Side-chain changes in a minibinder against a histone acetyltransferase

The target was a histone acetyltransferase, or possibly one domain of it. Its binding site combined a hydrophobic helical patch, an acidic loop and a second helical surface with both charged and nonpolar residues.

Target sequence: MTEADESVTDGSEVLADDSDPFAAPIDTVRPSQLYLNGLKLSFVTQWFDFADPSYESLPVRNVGGDWMLTDGHTRAFVAYLSGAEELQVHRDPDDLPMDVYRECLRWCDEEGVTEIADLAGRALNDEDFEEKWVERCRAFADERP

Starting minibinder, 63 residues: MLDEFRARRRRKKFERFIAAARERLSPEEVEEAERAYEETQPTSDRQFVLVLSLLGPVAVKFL

Folding the sequences together gives this model.
């Protein structure tokens, strides 16, 4: 009988108190995107200080025991390029469309995109990013009215 | 649905950028960026980056 699973949701309030940033090994943080937007990447690399990296902590959510990045893939990748062994992360407190994120993770697994470094070579120009990623996610979300 | 979620996330990120920018930019510069955001109502990464470029290097910490 699984009707006692309400205890999992009761733990959410305690976990929300754990939103303070912490360090996670970069090779353990899972992307939830197959691609990077090359326009964003170009803008960030113009100004990012690779000798002294500084960035706002990255939002993650635990999925199946792994930390999944929920935003900031460009920041995460640039940190990787600067040689970071860890990412500064925090639990994403937002109300997320988790069914969409789980599907994105499945697509990432299918293509072997399981850590930040795997985004290498996956930057697309803005038009292709919109067509191949944004519209793909939207199509999935629309199928679940 | 997903578009609305993404717009809300952009708004939150922009607000964090503005809070950080107030420490480094003049009030007039911050007000110009806020006005640009409200006039643009960004619906894509391209539009969001264009608005954030008004904040210069502060924006890279939040993209």
């Amino acid at each position: 009988m699984t009707e006692a699973d309400e205890s999992v949701t009761d733990g959410s309030e305690v976990l929300a108190d754990d939103s303070d940033p912490f360090a996670a090994p970069i090779d353990t943080v899972r992307p939830s995107q197959l691609y990077l937007n090359g326009l964003k990447l170009s803008f960030v690399t113009q100004w990012f200080d690779f000798a002294d990296p500084s960035y706002e902590s990255l939002p993650v959510r635990n999925v199946g025991g792994d930390w999944m990045l929920t935003d900031g893939h460009t920041r995460a990748f640039v940190a990787y390029l600067s040689g970071a062994e860890e990412l500064q992360v925090h639990r994403d407190p937002d109300d997320l469309p988790m069914d969409v994120y789980r599907e994105c993770l499945r697509w990432c697994d299918e293509e072997g995109v399981t850590e930040i470094a795997d985004l290498a070579g996956r930057a697309l120009n803005d038009e292709d990013f919109e067509e191949k990623w944004v519209e793909r996610c939207r199509a999935f979300a629309d199928e679940r009215p | 649905m997903l578009d609305e979620f993404r717009a809300r996330r952009r708004r939150k990120k922009f607000e964090r950028f503005i809070a950080a920018a107030r420490e480094r930019l003049s009030p007039e510069e911050v007000e110009e960026a806020e006005r640009a955001y409200e006039e643009t109502q960004p619906t894509s990464d391209r539009q969001f980056v264009l608005v954030l470029s008004l904040l210069g290097p502060v924006a890279v910490k939040f993209l």

All structures and binding effects here came from computationally building and scoring interfaces, and none was measured.

In the starting model, binder helices 3 and 4 covered the patch around target Phe43, Val44 and Trp47. Binder helix 1 offered basic side chains to target Asp92 and Asp94, and reached the surface around target Arg138. Each candidate was made from the current lead and compared with it.

Gly56Pro scored far above the starting design and became the current lead. The glycine, in binder helix 4, had only grazed target Phe43, whereas proline rested against both Phe43 and Trp47. Binder Val49 also picked up target Leu39. Proline probably helped by presenting a compact nonpolar ring to the aromatic side chains while restricting a flexible backbone.

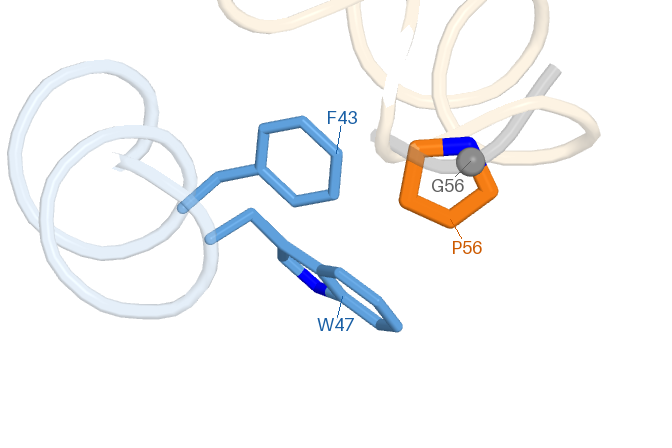
Gly56Pro beside target Phe43 and Trp47, with the old side chain in gray, the new one in orange and target residues in blue. In every panel, a dashed line is a polar contact in that particular model; a bond that most other predictions lack is treated as absent in the text.

With Val49Glu, predicted affinity decreased sharply, so valine stayed. In binder helix 3, it had nestled against target Leu39, Lys40 and Phe43. Glutamate lost Leu39, and the salt bridge from binder Asp45 to target Lys40 disappeared, as did the contact of binder Pro56 with Phe43. A longer, charged side chain seemed a poor fit here, despite the nearby lysine.

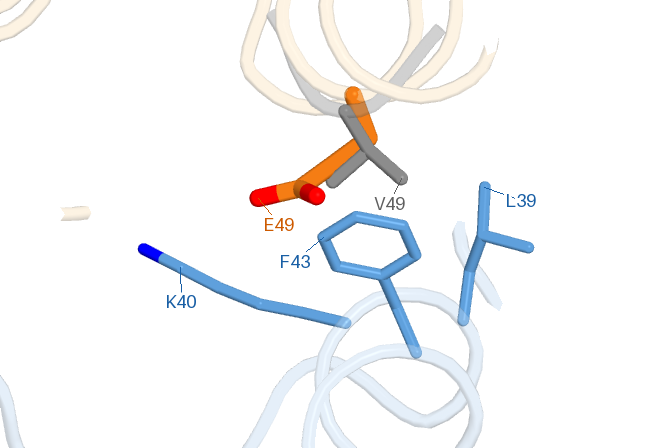
Val49Glu with target Leu39, Lys40 and Phe43.

Leu25Tyr scored above the current lead and was carried forward alongside Gly56Pro. Neither residue at this binder loop position made lasting contact with the target, although binder Pro57 now touched target Trp47. An indirect effect on the binder's fold was possible, but the contacts did not establish a cause.

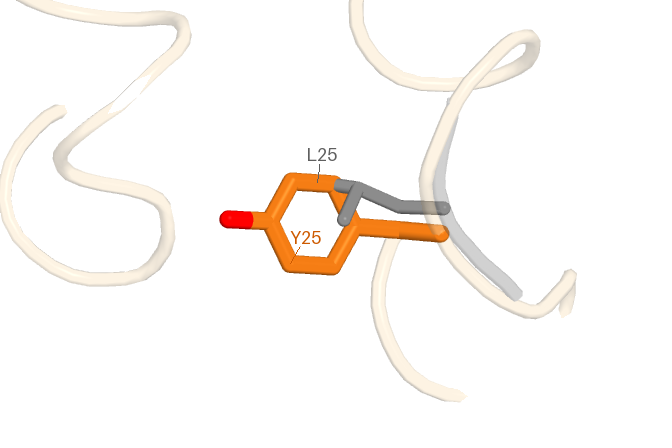
Leu25Tyr, with no target residue near enough to draw.

Phe62His caused a large decrease in predicted affinity and was dropped. Phenylalanine in binder helix 4 had lain against target Glu56, while histidine found no steady partner. Binder helix 3 also lost contacts, including Val49 with target Leu39 and Ser53 with target Phe43. The larger, less polar phenyl ring may have helped seat this end of the binder.

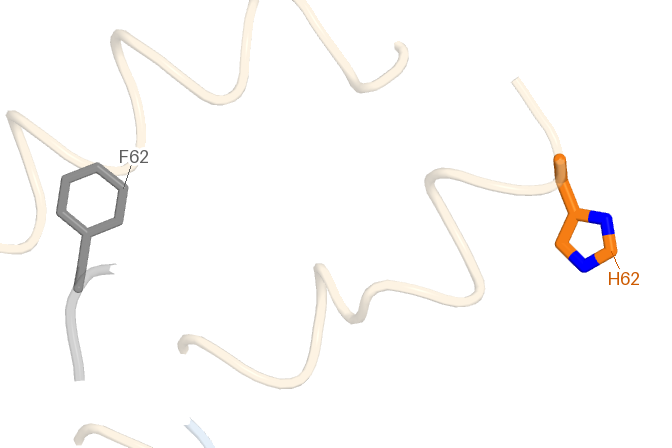
Phe62His, with the old binder overlaid on the new pose and no target residue close enough to show.

Asp45Trp scored far below the current lead, which stayed in place. The aspartate in binder helix 3 had formed a salt bridge with target Lys40. Tryptophan still touched that lysine and reached target Phe129, but the charge pair was gone, and binder Arg46 came away from target Asp126. The added nonpolar surface apparently could not replace a small, well-placed acid.

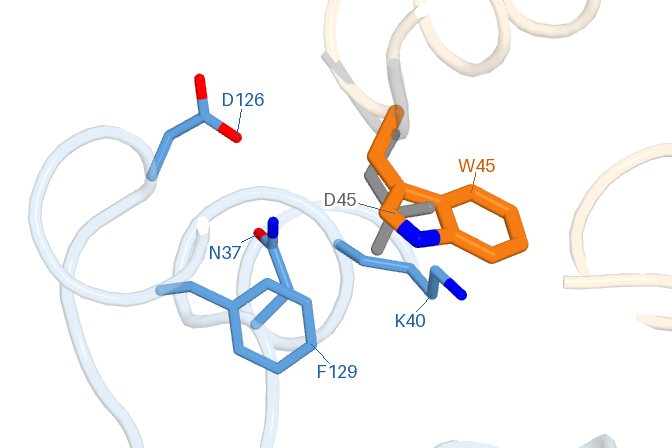
Asp45Trp among target Asn37, Lys40, Asp126 and Phe129.

For Val49Tyr, predicted affinity fell steeply, and the change was discarded. Tyrosine kept valine's contacts with target Leu39 and Phe43 but lost Lys40. Taken with the glutamate result, this suggested that the position suited a compact nonpolar side chain able to sit against all of these neighbors at once.

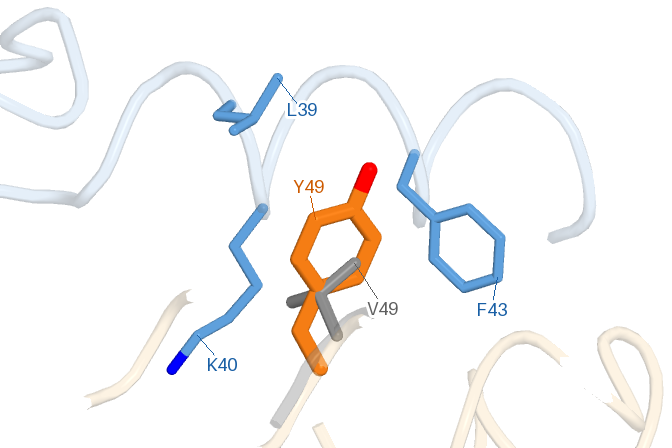
Val49Tyr next to target Leu39, Lys40 and Phe43.

Leu63Tyr also scored far below the current lead and was not kept. The binder's terminal leucine had been tucked against target Lys40, Phe43 and Val44. Tyrosine gave up that packing and made a backbone hydrogen bond to target Arg75, while binder Val49 lost target Leu39 and Lys40. The bulkier ring probably could not occupy the leucine's place.

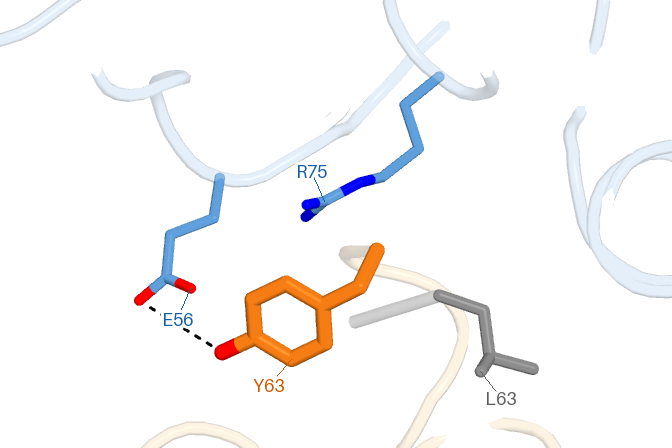
Leu63Tyr with target Glu56 and Arg75, the old binder superimposed on the new pose.

Pro56Ile decreased predicted affinity by a wide margin, so proline remained. Isoleucine still met target Phe43 and Trp47, but binder Arg46, Pro57 and Leu63 lost target Asp126, Trp47 and Lys40, respectively. Since both glycine and isoleucine scored far below proline, its ring shape or backbone constraint likely mattered beyond simple hydrophobic contact.

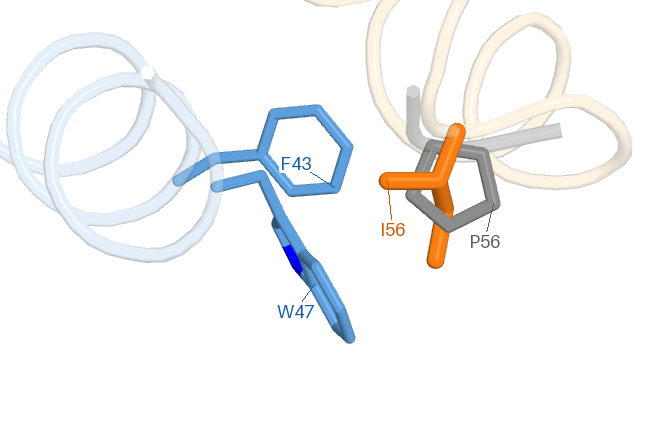
Pro56Ile against target Phe43 and Trp47.

Leu2Ile scored about level with the current lead and was not adopted. Leucine, early in binder helix 1, had touched target Cys137 and Ala141. Isoleucine kept Ala141 and exchanged Cys137 for Val100 and Arg138. This surface appeared to accept either aliphatic shape.

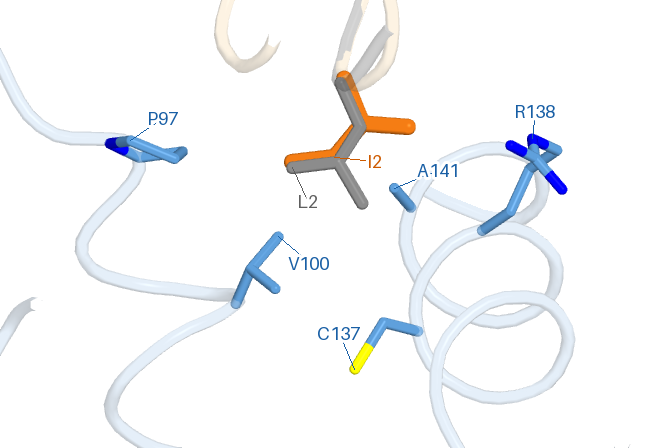
Leu2Ile near target Pro97, Val100, Cys137, Arg138 and Ala141.

After Val60Leu, predicted affinity decreased, and valine was retained. Valine in binder helix 4 had covered target Phe43, Val44 and Trp47, while leucine shifted to Trp47 and Phe48. Binder Pro57 lost target Trp47 as well, and binder Leu63 lost target Lys40. The extra length seemed to disturb an already close fit.

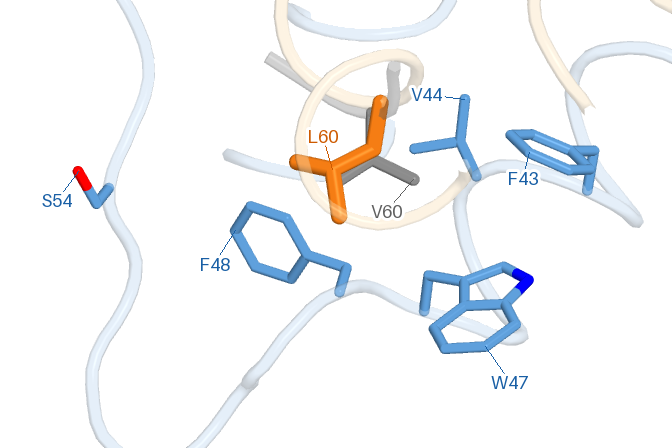
Val60Leu with target Phe43, Val44, Trp47, Phe48 and Ser54.

Arg46Asn left predicted affinity essentially unchanged, and the current lead kept arginine. Both side chains, from binder helix 3, contacted target Leu39 and Asp126. A positive charge therefore looked dispensable here, even beside an aspartate.

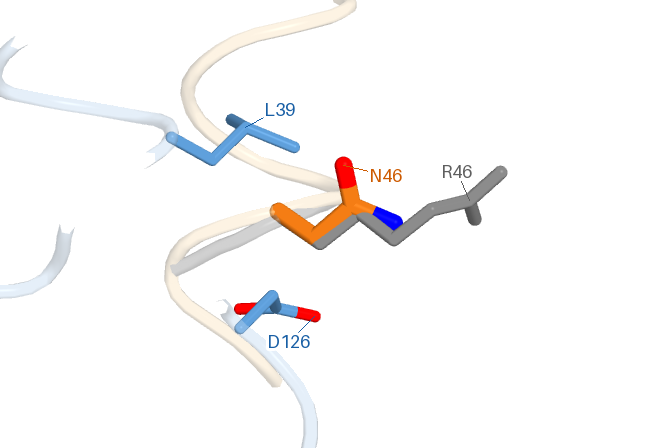
Arg46Asn alongside target Leu39 and Asp126.

Met1Ser increased predicted affinity and joined Leu25Tyr + Gly56Pro in the current lead. Neither methionine nor serine at the binder's N-terminus held a stable contact with the target, so the interface offered no explanation. Serine often caps the start of a helix, and might have steadied helix 1.

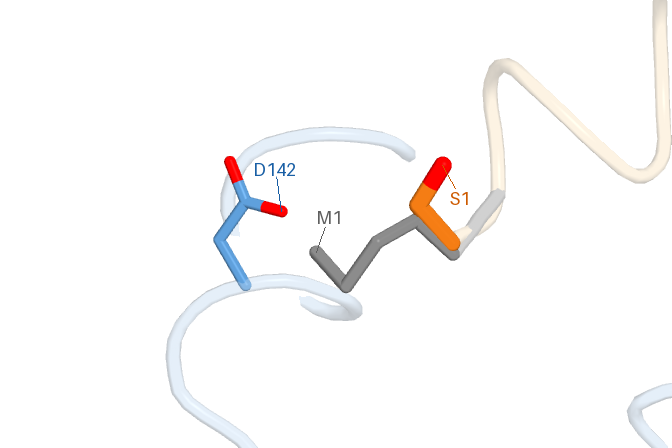
Met1Ser in the vicinity of target Asp142.

Ser44Arg scored below the current lead and was set aside. Serine in this binder loop had only brushed target Glu130, whereas arginine formed salt bridges with Asp126 and Glu130. Meanwhile, binder Val49 lost target Leu39, and binder Lys61 stopped packing against target Ser54 and Tyr55. The exposed charge pairs may have been worth less than the packing given up.

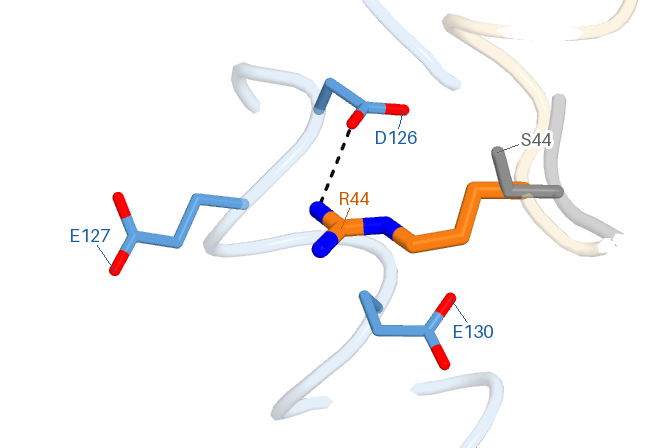
Ser44Arg with target Asp126, Glu127 and Glu130.

Asp3Glu made no appreciable difference to predicted affinity, so aspartate stayed. Either acid in binder helix 1 lay against target Arg138 and formed a salt bridge with it. Binder Arg6 lost its hold on target Val134 without evident cost. Keeping the charge pair seemed to be enough at either length.

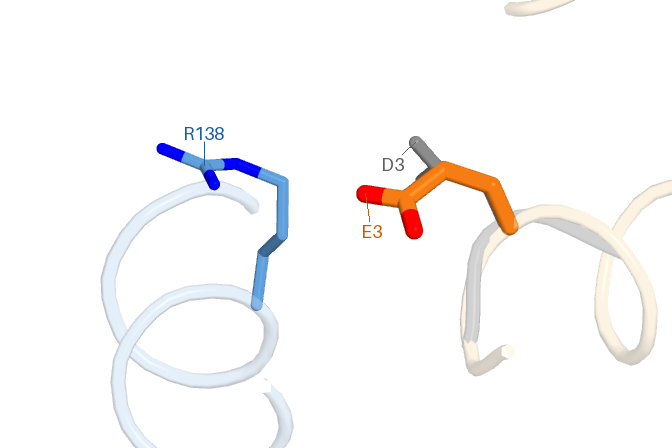
Asp3Glu facing target Arg138.

Lys12Arg scored on a par with the current lead and was not carried forward. Both residues, in binder helix 1, formed a salt bridge with target Asp94, suggesting that the acidic loop accepted either basic group.

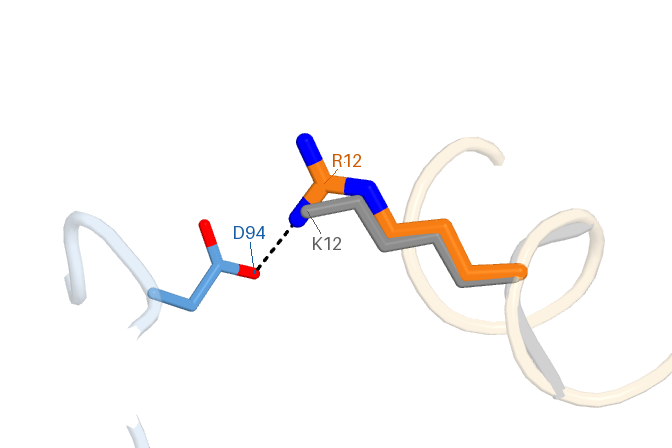
Lys12Arg opposite target Asp94.

With Ala19Arg, predicted affinity held roughly steady, and alanine was kept. Neither side chain at this position in binder helix 1 engaged the target consistently, so the added charge presumably had nothing to pair with there.

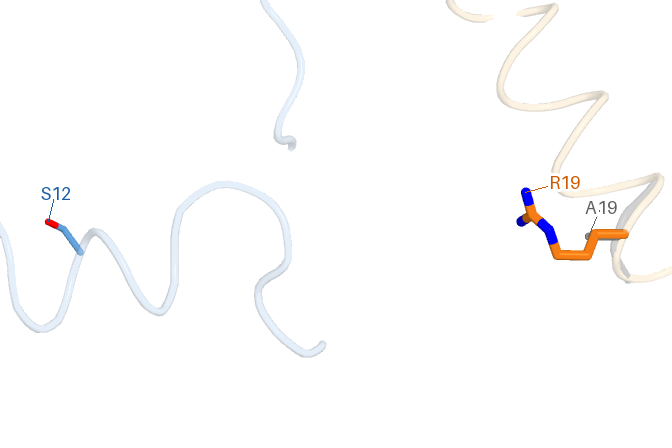
Ala19Arg and target Ser12.

The best design overall was Met1Ser + Leu25Tyr + Gly56Pro, which scored far above the start and had a confidently predicted interface.

Final sequence: SLDEFRARRRRKKFERFIAAARERYSPEEVEEAERAYEETQPTSDRQFVLVLSLLPPVAVKFL

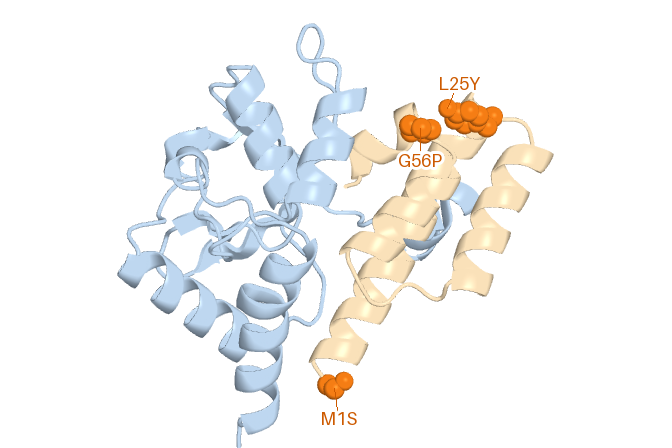
The final complex, with the target in pale blue, the binder in pale orange and the side chains from Met1Ser + Leu25Tyr + Gly56Pro as orange spheres.

The predictions favored, above all, a close fit over target Leu39, Lys40, Phe43, Val44 and Trp47. On the binder, that meant proline at 56, compact valines at 49 and 60, and leucine at 63, supported by Asp45 pairing with target Lys40 and Phe62 lying against target Glu56. Binder Ser1 and Tyr25 were also favored, for reasons the contacts left open.

Binder helix 1 was more tolerant of the conservative changes tried. It accepted either aliphatic residue at 2, either acid at 3 opposite target Arg138, and either base at 12 opposite target Asp94. The changes to avoid, according to the predictions, were longer or bulkier side chains over the hydrophobic patch, histidine in place of binder Phe62, loss of the salt bridge to target Lys40, and new charge pairs that came at the expense of existing packing.